Student: Which surface of the target does this antibody Fv cover? The target is a bacterial translation initiation factor.

Target: MQPASPPAIRIGRQTAGRGGKGVTVVVGLPLAGPQLEELCKTLKRKCGCGGTVRGRTIEIQGDQRDRLVAELLALGYRDVKKAGG

Starting binder: VH: EVQLVESGGGLVQPGGSLRLSCAASGFTFSSYYMNWVRQAPGKGLEWVGEILIKRYSYTTHYAESVKGRFTISRDDSKNSLYLQMNSLKTEDTAVYYCARDLMYYSGKFGLVKFLDPWGQGTTVTVSS VL: DIVMTQTPLSLSVTPGQPASISCKSSQSLKLSIGLEFLNWVLQKPGQSPQRLIYEVSNRFSGVPDRFSGSGSGTDFTLKISRVEAEDVGVYYCMQTFDLKTFGQGTKLEIK

In silico complex, binder last:
Amino acid sequence: MQPASPPAIRIGRQTAGRGGKGVTVVVGLPLAGPQLEELCKTLKRKCGCGGTVRGRTIEIQGDQRDRLVAELLALGYRDVKKAGG
Amino acid sequence: EVQLVESGGGLVQPGGSLRLSCAASGFTFSSYYMNWVRQAPGKGLEWVGEILIKRYSYTTHYAESVKGRFTISRDDSKNSLYLQMNSLKTEDTAVYYCARDLMYYSGKFGLVKFLDPWGQGTTVTVSS
Amino acid sequence: DIVMTQTPLSLSVTPGQPASISCKSSQSLKLSIGLEFLNWVLQKPGQSPQRLIYEVSNRFSGVPDRFSGSGSGTDFTLKISRVEAEDVGVYYCMQTFDLKTFGQGTKLEIK
Repeated sequence: MQPASPPAIRIGRQTAGRGGKGVTVVVGLPLAGPQLEELCKTLKRKCGCGGTVRGRTIEIQGDQRDRLVAELLALGYRDVKKAGG
Repeated sequence: EVQLVESGGGLVQPGGSLRLSCAASGFTFSSYYMNWVRQAPGKGLEWVGEILIKRYSYTTHYAESVKGRFTISRDDSKNSLYLQMNSLKTEDTAVYYCARDLMYYSGKFGLVKFLDPWGQGTTVTVSS
Repeated sequence: DIVMTQTPLSLSVTPGQPASISCKSSQSLKLSIGLEFLNWVLQKPGQSPQRLIYEVSNRFSGVPDRFSGSGSGTDFTLKISRVEAEDVGVYYCMQTFDLKTFGQGTKLEIK
């Protein structure tokens, strides 16, 4: 398996059993610690949804893929892509 | 063919400073995050920190045990990674390894994160 | 932040016999999408650490099939079905869920 040059930030959806809405998961983020928590707070506010930091990932309630792509690009991140179906 | 070679280790007194280097070859150095890991004599591995790539402004993250005293930097034009160690303590005595951050997607979300390869290490001894 | 605890810290095995190493994390290493960021590293005597297993159970190329990884969440196991002399060394679990943390290591010796 050949490693890729720096992987894109990927935004996908995981369906959970709670109400069927699931979560939107942001992986590949370059942040950690307080900066990651601050980004999570910003994304929660922009989406009007609950969310949490898990390791170096952010989970936002519901299907927020399109909105999160737009918000991360607006914040200056590059190579942000939706993943999965 | 991918190779990492550390240098710059030596004997230093507590409170002193030392700068380690890691020379990379056989891959596109500028495209990979890089890490330092250390191993005290007779002890296990301890992650020291990471440095990201130019796209992310060479952002660094550190273990709490070294935060504020150690600084990781890189020079992509020289394929080199550095560790500046200040205010050294006896507990910083260790073999210091550089390691490439191996990160890639497998499938939809299968983000693999690992360290490969590792260099052969350079020894730092902090003693009075 | 994430503490990785290995047991046993030392293991002495007759050649041809199985070995089992436990690794426990202080918090789950699993994302809601199912990924688990638990890896295994081997350091043979006098050598640099080398890759062994990624994402719980996947062997890197060149790793013999007598090595297998299993577990989920916070509890993980590395097994060697038949220990050989070349398997001597220190085995570390490593989490890559939030930065990186190693277990204390398990020294495998031949009896």

Tutor: It covers the proline-rich N-terminus, a sheet face bearing R10, V25 and V27, the P30 loop and the stretch from R54 to E59. Every structure and binding effect we discuss is computed, not measured. Numbering is sequential along each chain. Binder residues are marked heavy or light; the rest are the target's. Each round builds on the reference, the best design so far.

Student: Round 1 is heavy S31N+M103Q+F109T. Heavy S31 grazes S5 and P6; in CDR-H3, heavy M103 rests on P7 and heavy F109 on I11, G12, V27 and A83. Is this likely to harm binding?

Tutor: Yes, likely harmful. The asparagine settles against P6, but the glutamine only skims P7 and the threonine has no stable contact. Lost hydrophobic packing may be the cost in this pose.

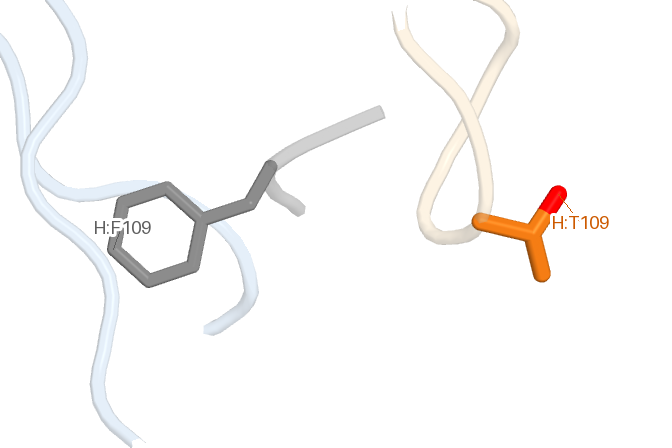
Heavy F109T, with the old binder overlaid on the new pose: old side chain gray, new orange, and no target residue (blue in the close-ups) near enough to draw. Here and below, any dashes link polar atoms that lie close in one sampled model; a bond that most other predictions lack is treated as absent in the text.

Student: Round 2 is light K30S+F97Y. Light K30's backbone bonds to R54; light F97 lies against R54 and G55 and pairs backbones with R56. How would you categorise it?

Tutor: Affinity-reducing, by prediction. The tyrosine keeps those contacts and adds a hydrogen bond to G55, but the serine releases R54. CDR-H3 also loses backbone bonds to R10, so the losses plausibly outweigh the gain.

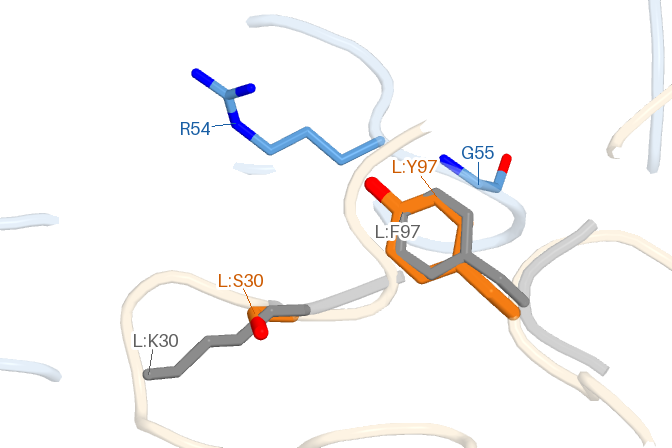
Light K30S+F97Y beside target R54 and G55.

Student: Round 3 is light I33M+L99Q. Light I33, in CDR-L1, touches Q14 and V25; light L99, in CDR-L3, touches R56. Does affinity improve?

Tutor: No, predicted affinity drops sharply. The complex cannot be placed reliably, so there are no trustworthy contacts to explain why.

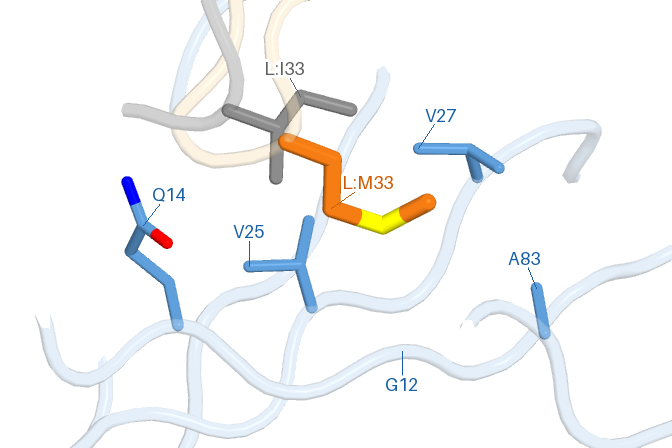
Light I33M with target Q14, V25 and V27.

Student: Round 4 is heavy M103F + light L99Y, replacing side chains on P7 and R56 respectively. What is your verdict?

Tutor: Unfavourable; modelled binding goes down. The phenylalanine covers P7 and G28, the tyrosine meets A32 instead of R56, and heavy F109 leaves V27. The bulkier rings may disturb neighbouring packing.

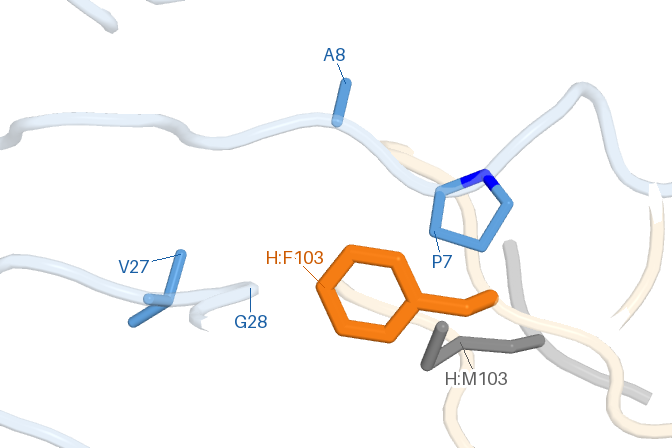
Heavy M103F with target P7, A8, V27 and G28.

Student: Round 5 is light S28I+S32Y. Light S28 brushes R54, while light S32 hydrogen-bonds to E59 through backbone and side chain. Would I regret ordering it?

Tutor: Probably; binding is expected to worsen. The isoleucine finds no lasting partner, and the tyrosine lies against Q14, V23 and E59 without those bonds. A small hydroxyl probably suits that carboxylate better.

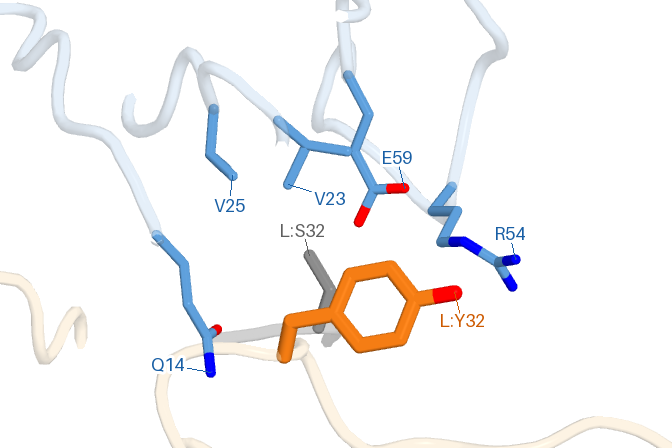
Light S32Y among target Q14, V23 and E59.

Student: Round 6 is heavy Y105K + light S32N+L99W. Heavy Y105 spans P7, A8, R10 and V27, bonding to A8's backbone; the light residues meet E59 and R56. True or false: this binds less well than the reference.

Tutor: True, as modelled, and the pose shifts. The asparagine still bonds to E59 and the tryptophan covers A32 and R56, but the lysine merely grazes Q2 and P3. Losing the ring beside R10 may contribute.

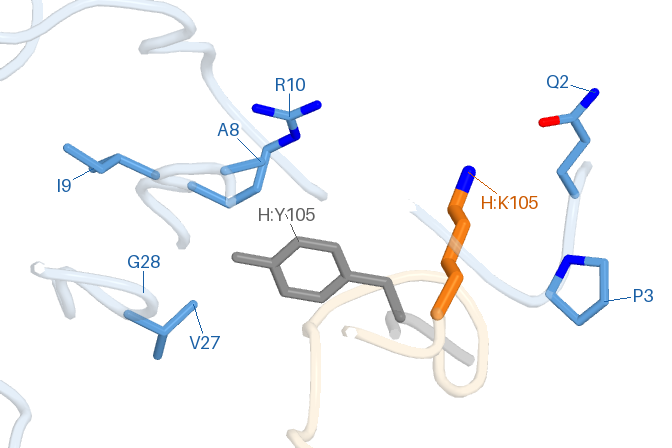
Heavy Y105K with target Q2, P3, A8 and R10.

Student: Round 7 is heavy L102V + light I33N+V56A. Heavy L102 touches P3, light I33 touches Q14 and V25, and light V56 has no regular target partner. Is it likely harmful?

Tutor: No, likely neutral, so the starting design remains the reference. The valine skims A4 and S5, the asparagine skims Q14 and V25, and the alanine stays clear. Backbone bonds to R10 disappear too, so the contacts don't readily explain this tolerance.

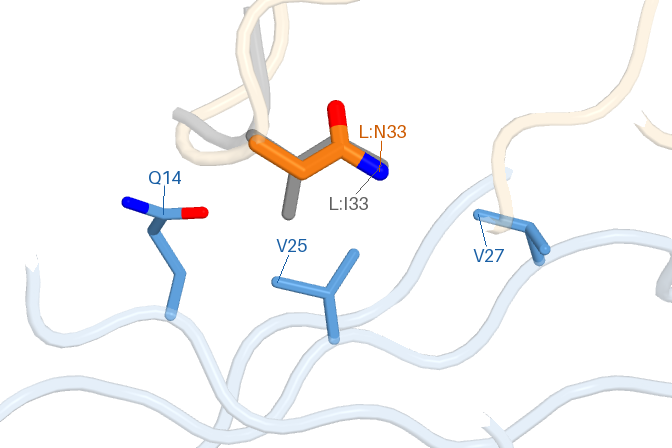
Light I33N near target Q14, V25 and V27.

Student: Round 8 is heavy Y104F+K108P. Heavy Y104 lies on M1 and P3, and heavy K108's backbone bonds to R10. Enhancing, reducing or neutral?

Tutor: Predicted to be affinity-enhancing, and it becomes the reference. The phenylalanine only brushes P7, while the proline keeps the R10 bond. Added contact doesn't explain this; proline may stiffen CDR-H3 in a useful shape, though neither change appears alone.

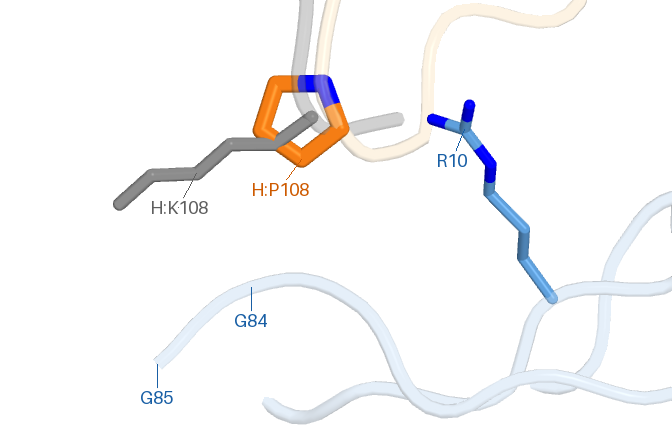
Heavy K108P beside target R10, G84 and G85.

Student: Round 9 is heavy M103K+F109T. Heavy M103 sits on P7, and heavy F109 now on G12 and A83. Does this improve affinity?

Tutor: No, computed affinity falls steeply. The lysine keeps P7 and pairs backbones with A4, but the threonine holds only G12, and heavy Y105 leaves V27. Thinner coverage of the sheet is a possible cause.

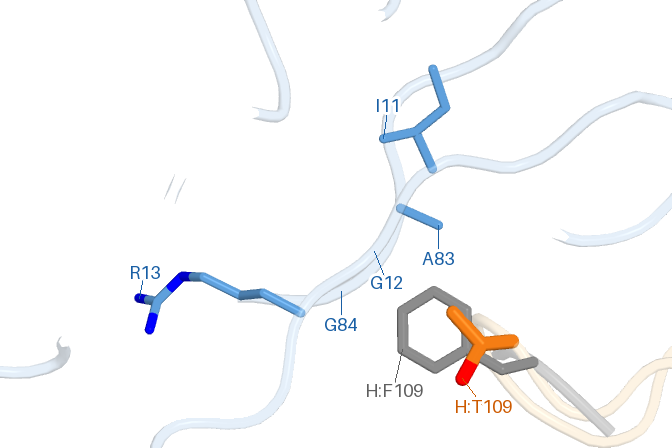
Heavy F109T with target I11, G12 and A83.

Student: Round 10 is heavy L52K+K113L + light S32L. Heavy L52 touches P30, heavy K113 sits near the similarly charged R56, and light S32 bonds to E59. Your verdict?

Tutor: Strongly unfavourable; predicted binding goes far down. Heavy L113 is out of contact, but heavy K52, still on P30, brings positive charge near R56, as does light K100. Light L32 touches E59 without bonding. Repulsion and lost hydrogen bonds could both matter.

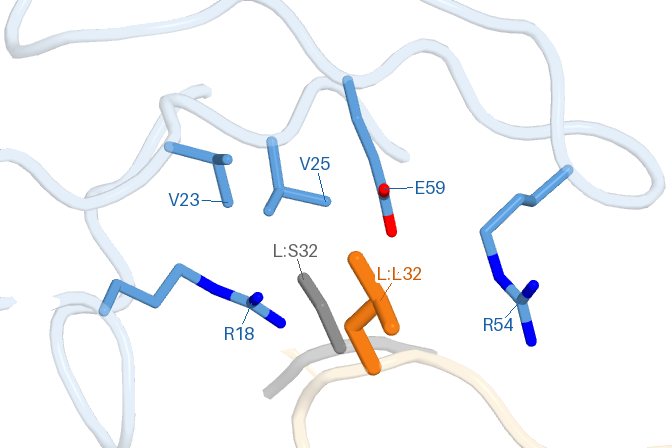
Light S32L among target R18, V25 and E59.

Student: Round 11 is heavy Y56R+Y105H + light G34R. Heavy Y56 rests on P30; heavy Y105 covers P7, R10 and V27 and bonds to A8; light G34 grazes Q14. Is this an order I'd regret?

Tutor: Probably; expected binding gets much worse, and no dependable pose emerges. Extra arginines may suit this arginine-rich face poorly, but that is conjecture.

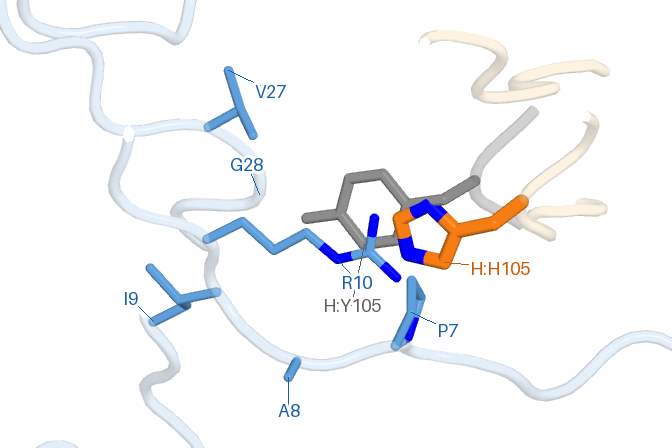
Heavy Y105H, overlaid on the earlier design's pose, with target P7, A8, R10 and V27.

Student: Round 12 is heavy M103Y + light L31S, where the old residues touch P7 and T57 respectively. True or false: binding falls below the reference.

Tutor: True, it is predicted to bind less well. The tyrosine keeps P7 and gains packing and a backbone bond at A4, but the serine loses T57, and heavy Y105 leaves P7 and V27. Either change could be responsible.

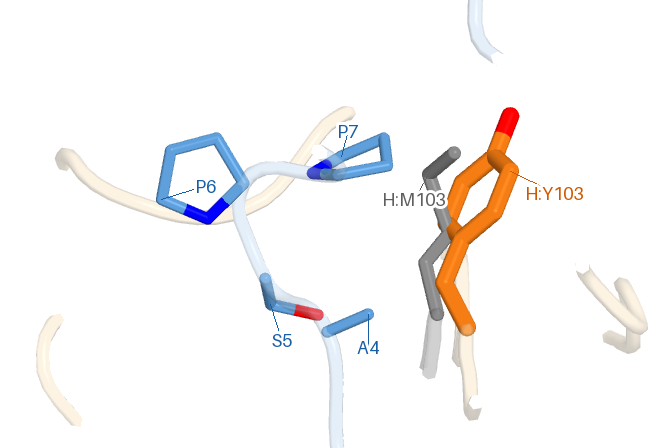
Heavy M103Y along target A4, S5, P6 and P7.

Student: Round 13 is heavy Y56F+P108R + light L31Y. The old residues meet P30, R10 and T57, in that order. Is harm likely?

Tutor: Yes, likely very harmful. Those contacts survive and the phenylalanine adds Y77, but light S32 loses its backbone bond to E59. Trading a rigid proline for a positive charge near R10 may also hurt.

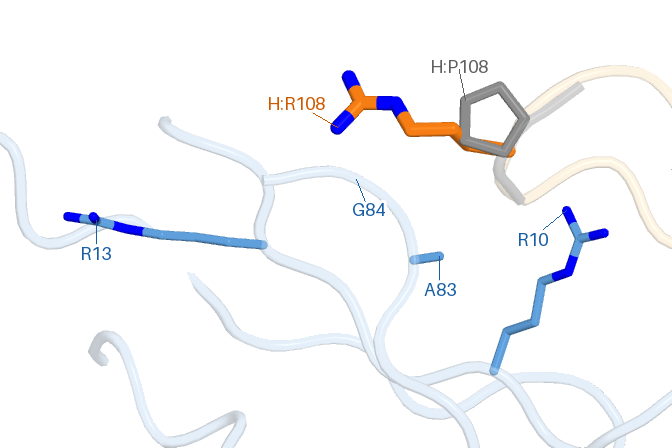
Heavy P108R near target R10, R13 and A83.

Student: Round 14 is heavy S31N+M103K + light F37S. Heavy S31 skims S5 and P6, heavy M103 lies on P7, and light F37 has no persistent target contact. Which category?

Tutor: Affinity-enhancing in the predictions, making it the new reference. The asparagine rests on P6, the lysine keeps P7 and pairs backbones with A4, and the serine stays clear. A better hold on the N-terminus may help. Both heavy changes also occur in earlier losing combinations, each including heavy F109T.

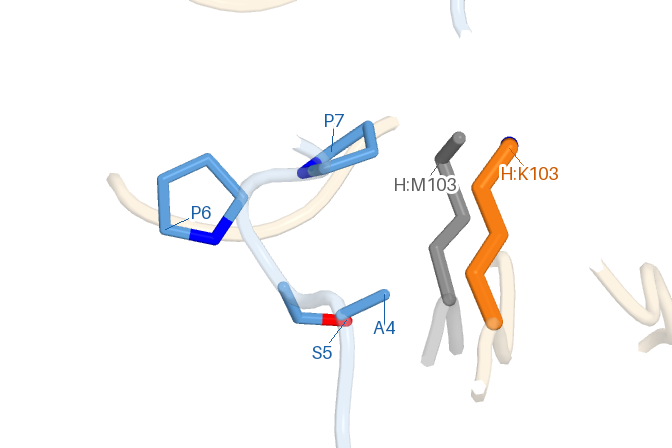
Heavy M103K along target A4, S5, P6 and P7.

Student: Round 15 is heavy Y105E+L111M + light S32N. Heavy Y105 now bonds to the backbones of Q2 and A8 and touches A4 and R10. Heavy L111 grazes A4, P7 and G28; light S32 bonds to Q14 and E59. Does affinity rise?

Tutor: No, modelled affinity drops greatly. The glutamate forms a salt bridge with R10 but gives up the tyrosine's other contacts. The methionine remains peripheral, and the asparagine keeps a bond to E59. Charge pairing apparently cannot replace the ring's broad fit, though the other changes may contribute.

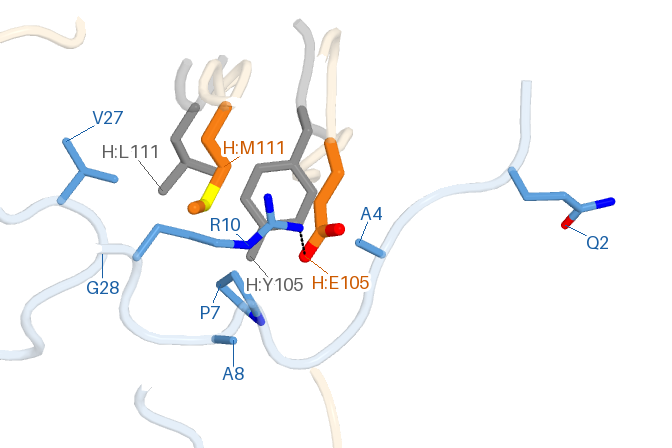
Heavy Y105E+L111M with target Q2, A4, A8 and R10.

Student: Round 16 is heavy F109T + light L31Q+I33N. Heavy F109 covers R10, G12, V25, V27 and A83; light L31 touches R54, and light I33 touches V25. What verdict here?

Tutor: Favourable; predicted binding goes up, and this becomes the reference. The threonine fits against G12, R13, Q14 and V25 and hydrogen-bonds to Q14, while both new light residues make only glancing contact. Heavy R55 and heavy Y56 gain bonds to P7's backbone. Perhaps replacing light I33 opens Q14 to the threonine, which would fit the losses in rounds 1 and 9, where that isoleucine remains.

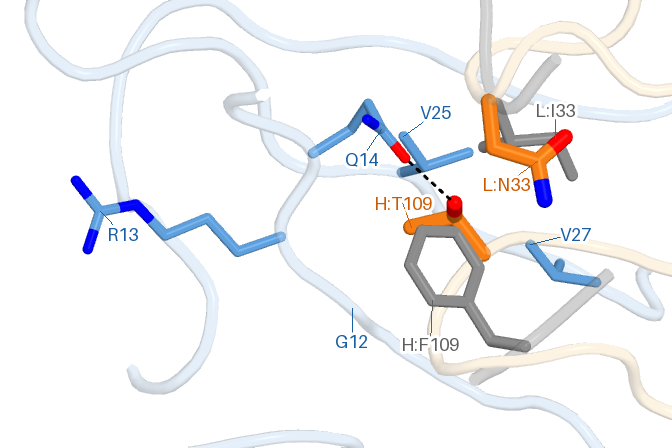
Heavy F109T + light I33N, with the old binder overlaid on the new pose, beside target G12, R13, Q14 and V25.

Student: Round 17 is heavy K103M+T109F+L111I. Heavy K103 holds A4 and P7, heavy T109 has the contacts just described, and heavy L111 touches V27. Would I regret this one?

Tutor: Probably; computed binding gets worse. The methionine and isoleucine preserve their predecessors' contacts. The phenylalanine covers the threonine's patch but lacks its Q14 bond, heavy Y56 loses its P7 bond, and heavy K113 again approaches R56. Those polar differences may explain the decline.

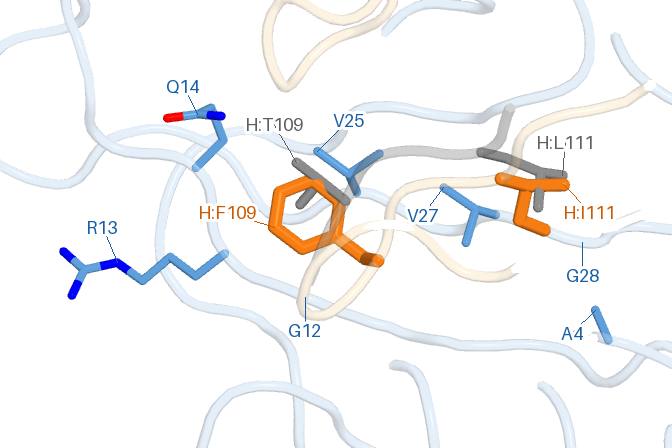
Heavy T109F+L111I with target G12, Q14, V25 and V27.

Student: Which design is best overall?

Tutor: The one from round 16, predicted to bind far better than the start, with a confidently modelled interface. It carries heavy S31N+M103K+Y104F+K108P+F109T and light L31Q+I33N+F37S.

Final binder: VH: EVQLVESGGGLVQPGGSLRLSCAASGFTFSNYYMNWVRQAPGKGLEWVGEILIKRYSYTTHYAESVKGRFTISRDDSKNSLYLQMNSLKTEDTAVYYCARDLKFYSGPTGLVKFLDPWGQGTTVTVSS VL: DIVMTQTPLSLSVTPGQPASISCKSSQSLKQSNGLESLNWVLQKPGQSPQRLIYEVSNRFSGVPDRFSGSGSGTDFTLKISRVEAEDVGVYYCMQTFDLKTFGQGTKLEIK

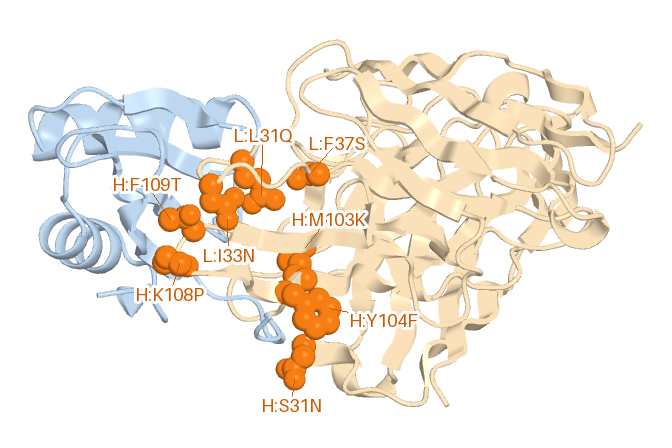
The whole final complex, with the target pale blue, the binder pale orange and side chains that differ from the start as orange spheres.

Student: What does this target want from a binder?

Tutor: The changes come in groups, so individual preferences are inferences. Along the N-terminus, the predictions favour asparagine at heavy 31, a long, slender side chain at heavy 103, and aromatics at heavy 104 and 105, especially the tyrosine reaching A8 and R10. Over the sheet, they favour proline at heavy 108 and threonine at heavy 109, the latter only in the setting that includes light Q31 and light N33.

They also favour keeping light S32 against E59, heavy L52 and heavy Y56 on P30, light F97 on R54 and G55, and the salt bridges from heavy E50 to R56 and heavy R55 to D79. They argue against added positive charge near R10 or R56, bulk at light 32, and replacing heavy Y105 or light L99.